Student: The binder covers a patch of helix, strand and loop on a phosphoribosyltransferase from Akkermansia, where nonpolar side chains lie among charged ones.

The target sequence is: MTYTITPLIAEDAICARVRELAASIDRAMAGKPYILLLLLNGALPFAAMLEKHLKSRPAVKAVKISSYAGMRNSGSVAWEGDCGDFQPDVPVLVVDDVLDTGATLDEVCRELKRRGAKEVLTAVAVDKHCCRKVPFEADYVAFTQGNDFLVGFGMDLDGNYRELPYIGKVVMADTVENSD

The starting design, a 64-residue minibinder, is: SREAEAAAAVKALARESGLRPSERKVRFLAAVLAVSDALFRQFVEEPQKELVDAVRDRMRPPDN

This is the structural model for those sequences.
Amino acid sequence: MTYTITPLIAEDAICARVRELAASIDRAMAGKPYILLLLLNGALPFAAMLEKHLKSRPAVKAVKISSYAGMRNSGSVAWEGDCGDFQPDVPVLVVDDVLDTGATLDEVCRELKRRGAKEVLTAVAVDKHCCRKVPFEADYVAFTQGNDFLVGFGMDLDGNYRELPYIGKVVMADTVENSD
Amino acid sequence: SREAEAAAAVKALARESGLRPSERKVRFLAAVLAVSDALFRQFVEEPQKELVDAVRDRMRPPDN
């Protein structure tokens, strides 16, 4: 089985788009204190670049979310780390790398509200809107993409390619196993 | 530079954790951590457990 990596979104396009997103977020927050909740691990480069360009100064909190199969059935998320409770007058901006099924972000937003948050917003680097399995819309989307498998800018294939400064897509060779 | 300080901190964490990440991975993590004032502070200056653990996890070999 052979793979190729086809460049999809160049580094300078990522930077320009993240700068635009930061300006939109700054405008929406209107000078209010807020929390930037970084969903570890994949969103780290996106959150870092976003925070670099935000003129607002959110309190940055990093959490890890467990992705057990049971989470889809329970309606709750398992947090790794001490996130504490949230205040209804302090918005929370959840930052993630890829939105595909919507299940994880939907559950995270519900859990934040259970912990006291009233205004919960979401920002994602890539929205694969065609892959939804639950109703969900992110508030800030850097790029909309199809069903391709993505690598680079923190996204990986089996632990590889995270270090690419651009976003690429994995293109699989013909899967027919024969002598040619 | 902030990138050099972040790289040194990543390497120190690797040593403490018994990990041997590639130089490319160290440079990538350092660059990411250096670009954000908040993340630089939370990793280098006033380490926060969740971020430190996340960086450590990124340095582990893949399961398969």

Tutor: All structures and binding effects here are computed predictions, not experimental measurements. The binder's helices 2, 3 and 4 lie over and around target L44, P45 and A48.

Student: What happens with the binder mutations R24->S + V32->I + V35->S?

Tutor: Predicted binding is about the same, so the starting design stays. In helix 2, binder S24 loses arginine's contact with target E163, and binder S35 only grazes target A48 and K52, where valine packed. Binder I32 still meets target L44 and P45. The lost contacts seem dispensable in this combination.

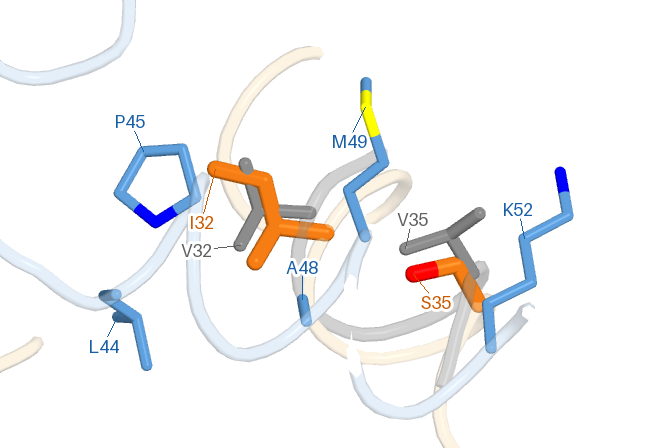
V32->I and V35->S near target L44, P45, A48 and K52, with old side chains gray, new ones orange and target residues blue. Each close-up shows one of several predicted models, with close polar atoms joined by dashes; only those that persist from model to model count as bonds in the text.

Student: And V32->I + Q42->W + D57->F?

Tutor: This variant ranks far lower, with no reliable placement on the target. Binder Q42 originally hydrogen-bonds to the backbone of target V60, and binder D57 forms a salt bridge with target K64. Since V32->I appeared in the neutral variant, replacing these polar residues with aromatics is the likelier cause.

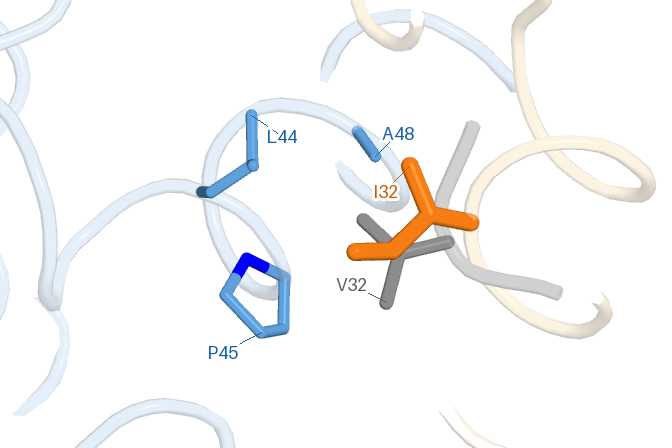
V32->I beside target L44, P45 and A48.

Student: What about F28->E + E50->R + D57->A?

Tutor: Predicted binding is far weaker, and the pose is uncertain. The mutations remove binder F28's ring from target P45, R162 and E163, reverse a charge beside target G81, and remove the acid paired with target K64. Any of these could contribute.

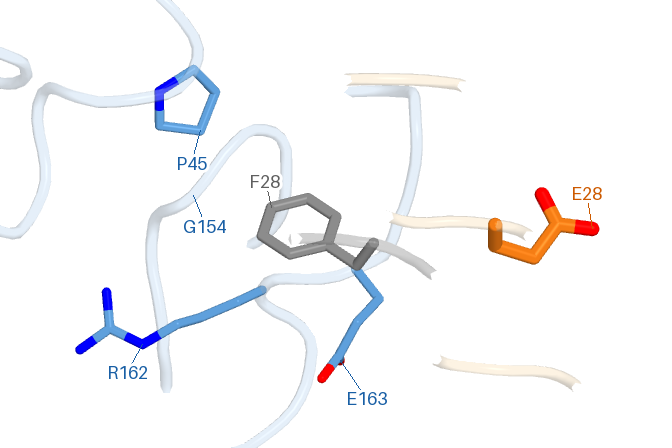
F28->E overlaid on the earlier pose, near target P45, R162 and E163.

Student: How does F28->W + S36->V + E50->R fare?

Tutor: It underperforms badly in silico, without a dependable pose. Binder position 28 stays aromatic but grows, while valine cannot make the hydrogen bond from binder loop residue S36 to target E51. The charge reversal also recurs, so no single cause stands out.

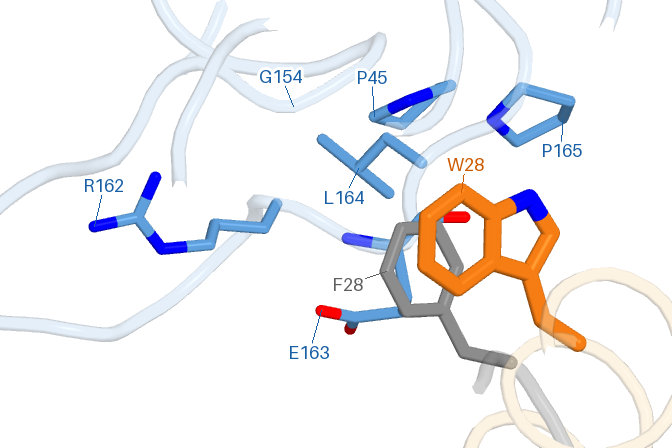
F28->W among target P45, G154, R162 and E163.

Student: What does R24->Y + S36->A + A38->V do?

Tutor: The predicted effect is strongly negative, and the new contacts cannot be read. Binder R24 had rested against target E163, and binder A38 against target V60. Changing their shapes might hurt, as might losing the serine hydroxyl that bonds to target E51.

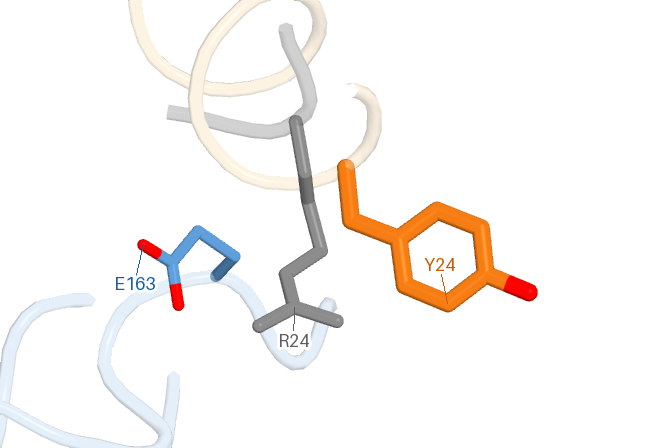
R24->Y superimposed on the earlier pose, beside target E163.

Student: And D37->Y alone?

Tutor: It ranks far lower, with no trustworthy pose. Binder D37, in helix 3, only brushes target E51 in the starting design, so its contacts don't explain so large a drop.

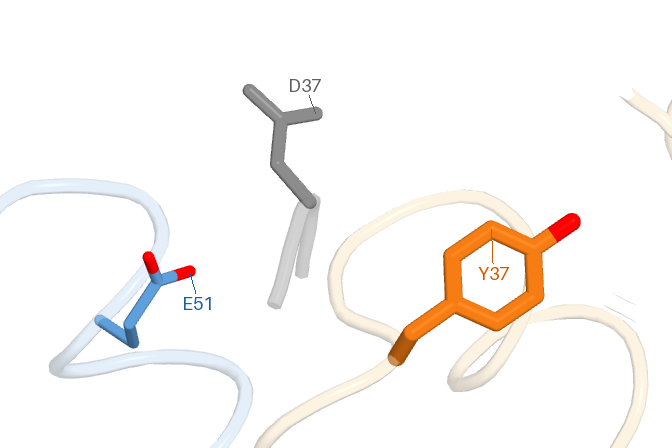
D37->Y placed on the earlier pose, next to target E51.

Student: What comes of R24->H + A38->I + A54->N?

Tutor: Predicted binding is much weaker, and the placement is unresolved. Besides altering the contact with target E163, this enlarges two binder alanines, one against target V60 and the other against target L40 and N41. Crowding is possible, but the effects cannot be separated.

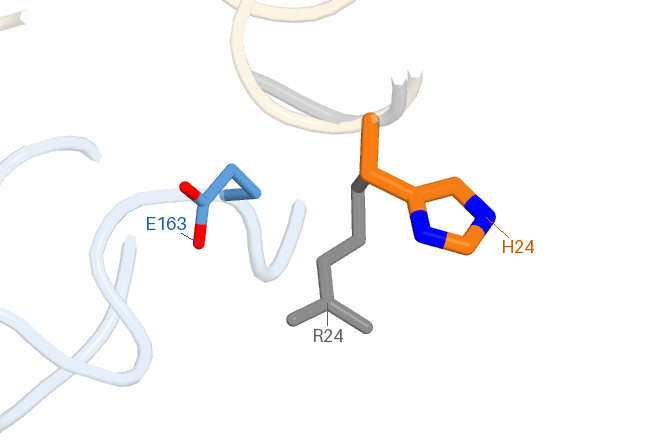
R24->H overlaid on the earlier pose, near target E163.

Student: What about A31->R?

Tutor: It outperforms the start in silico and becomes the best design so far. Binder A31, in helix 2, has no lasting target contact, whereas arginine just reaches target E11. Attraction between opposite charges may explain the gain, although the contact is light.

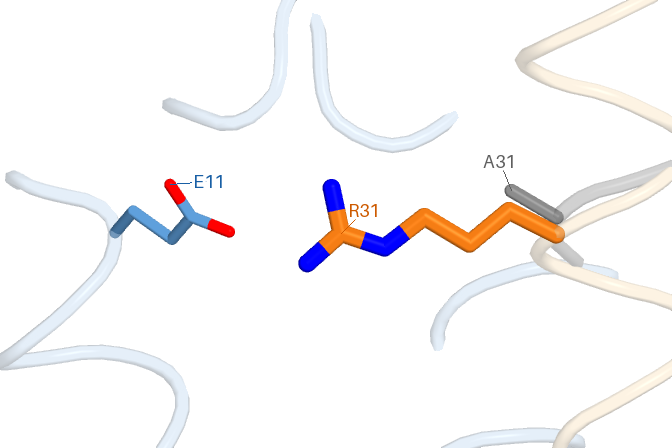
A31->R beside target E11.

Student: Building on that, what does L39->V + A54->L + R58->S do?

Tutor: It ranks far lower. Binder L54 packs against target L40 and L44, but binder V39 only skims target L44, where leucine met both L44 and A48. Binder S58 gives up arginine's hydrogen bonds to target N41 and its packing there and on target L44. Those losses plausibly outweigh the added contact.

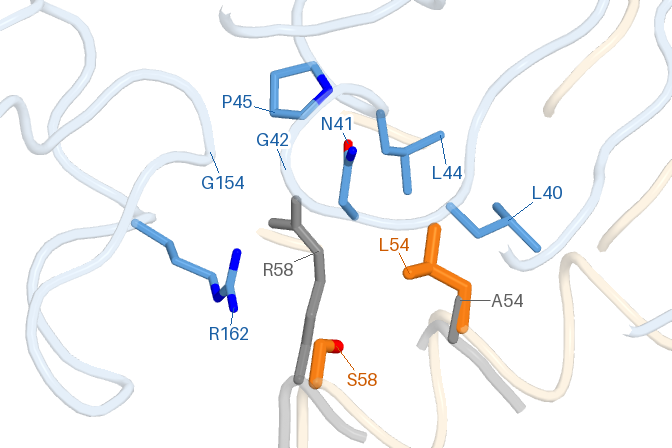
R58->S and A54->L near target L40, N41, L44 and R162.

Student: How about D37->F?

Tutor: Predicted binding is weaker. In the best design so far, binder D37 makes a backbone hydrogen bond to target E51 and a salt bridge with target R57. Phenylalanine only grazes both, suggesting that a ring is a poor substitute for an acid in this charged spot.

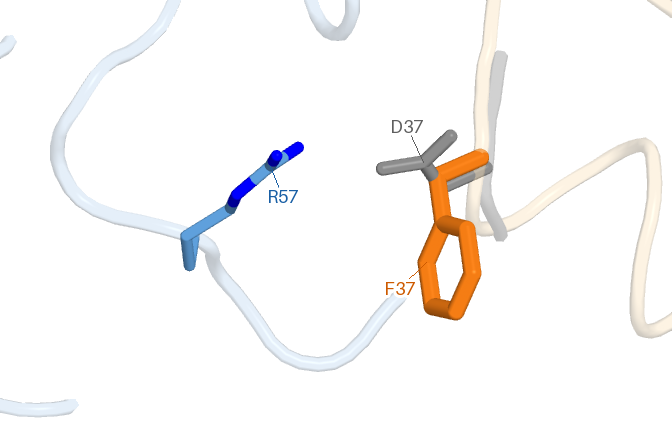
D37->F next to target R57.

Student: And S36->V by itself?

Tutor: The predicted effect is strongly negative, leaving no reliable pose. Binder S36 nestles against target A48 and hydrogen-bonds to target E51. Valine removes the hydroxyl and adds a branch, either of which could disturb this loop.

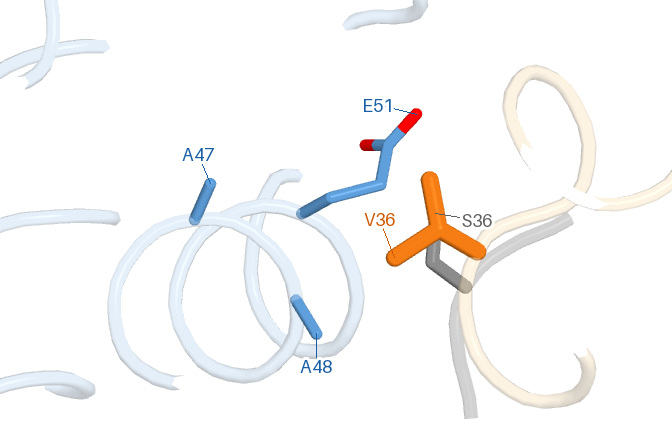
S36->V near target A47, A48 and E51.

Student: What about S36->I?

Tutor: It also ranks far lower, with its placement uncertain. Isoleucine likewise offers target E51 no side-chain hydrogen bond, and it needs still more room beside target A48.

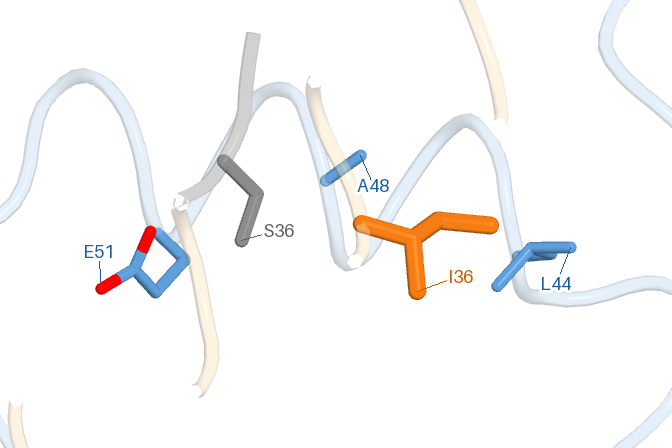
S36->I superimposed on the earlier pose, near target L44, A48 and E51.

Student: How does E50->I fare?

Tutor: It underperforms by a wide margin in silico. Binder E50, in helix 4, lies against target G81, while isoleucine meets target A62 instead. The binder shifts, losing contacts with target L40, L44 and E51 while gaining others with target K52 and E163. The glutamate may help hold the binder in register.

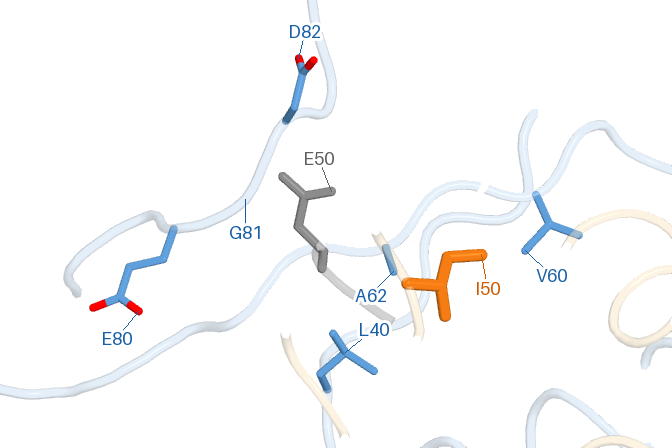
E50->I among target A62, E80 and G81.

Student: What happens with V35->S + L39->V + A54->F?

Tutor: Predicted binding is stronger, making this the best design so far. Binder F54 spreads across target L40, N41 and L44, where alanine packed only against L40 and made a backbone hydrogen bond to N41. The smaller binder S35 and V39 ease away from target A48, and binder R58 stops packing against target N41 and L44. The ring's coverage of nonpolar surface is a plausible source of the gain, but no variant isolates it.

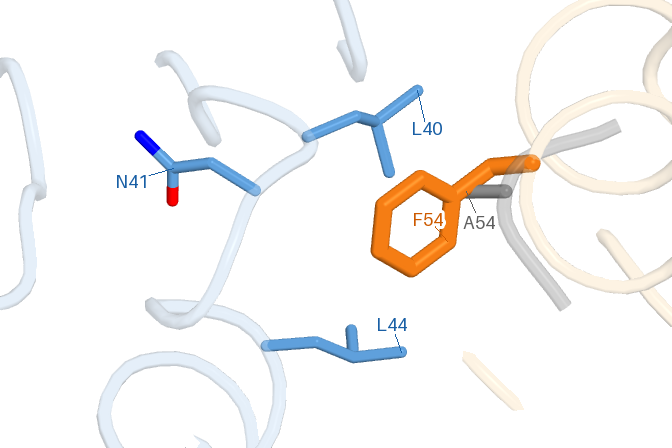
A54->F beside target L40, N41 and L44.

Student: With those three carried forward, what does R58->W do?

Tutor: The predicted effect is positive, and this is now the best design so far. Binder R58 hydrogen-bonds to the backbone of target N41 but sits near target R162, another positive charge. Tryptophan lies against target P45, G154 and R162, probably relieving repulsion while filling space that serine would leave empty. Elsewhere, binder L51 gains contact with target L44, and binder F28 loses target R162.

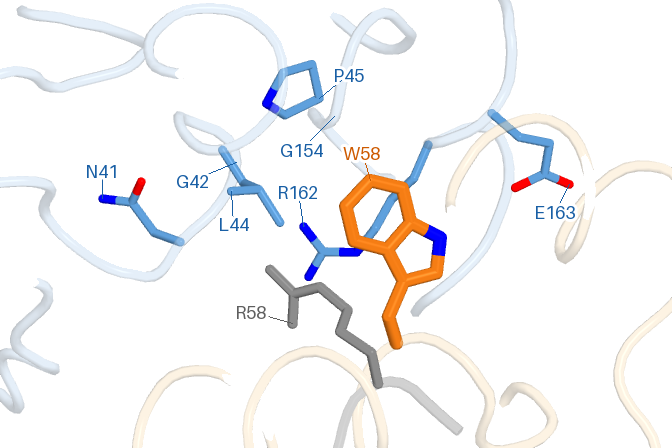
R58->W among target N41, P45, G154 and R162.

Student: And R31->K + Q42->R + E50->S?

Tutor: This variant ranks lower. Binder R31 by now forms a salt bridge with target E11, which lysine hardly reaches. Binder R42 loses glutamine's hydrogen bond to the backbone of target V60. Binder S50 bonds to the backbone of target A62, replacing glutamate's contacts with target E80 and G81. The cost could be shared.

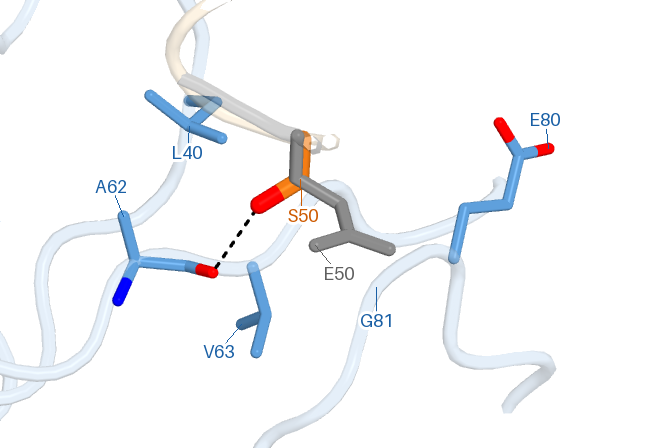
E50->S near target A62, E80 and G81.

Student: What about S36->R?

Tutor: Predicted binding is far weaker. Arginine still touches target E51 but hydrogen-bonds to its backbone, loses serine's packing against target A48, and brings positive charge near target R57. Together with valine and isoleucine, it suggests that this site needs a side chain both small and polar.

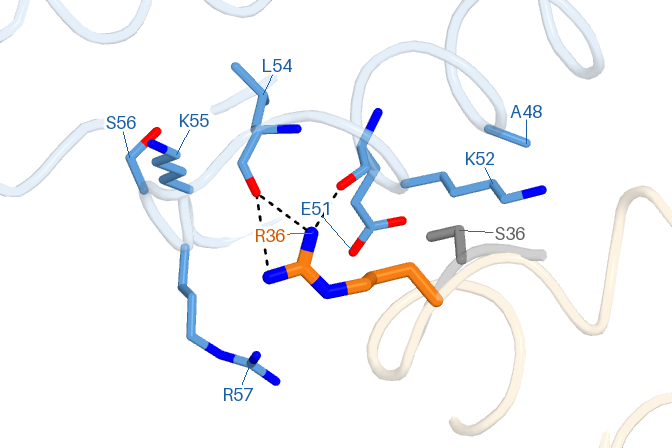
S36->R beside target A48, E51 and R57.

Student: Which design is best overall?

Tutor: The one carrying A31->R + V35->S + L39->V + A54->F + R58->W. It ranks far higher than the start, with a confidently predicted interface.

Its sequence is: SREAEAAAAVKALARESGLRPSERKVRFLARVLASSDAVFRQFVEEPQKELVDFVRDWMRPPDN

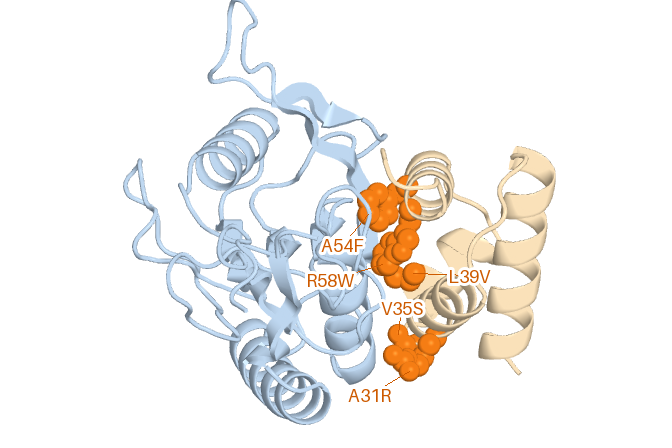
The final complex, with the target pale blue, the binder pale orange and side chains that differ from the start as orange spheres.

Student: So what does this target want from a binder?

Tutor: The predictions favor broad nonpolar coverage around target L40, L44 and P45, supplied by binder aromatics F28, F54 and W58 alongside V32, V39 and L51. Of these, only W58 is supported by a single mutation.

Around that core, they favor matched polar partners: binder R31 with target E11, a small hydrogen-bonding serine at binder 36 with target E51, aspartate at binder 37 near target R57, and binder E50 against target E80 and G81. Keeping binder Q42 for the backbone of target V60, and binder D57 for target K64, also looks useful, though that evidence comes from combined mutations. Binder position 35 appears more forgiving.

They disfavor branched or bulky residues at binder 36, aromatics at 37 and isoleucine at 50, and probably positive charge beside target R57 or R162. Added hydrophobic bulk is predicted to suit the nonpolar center better than its polar rim.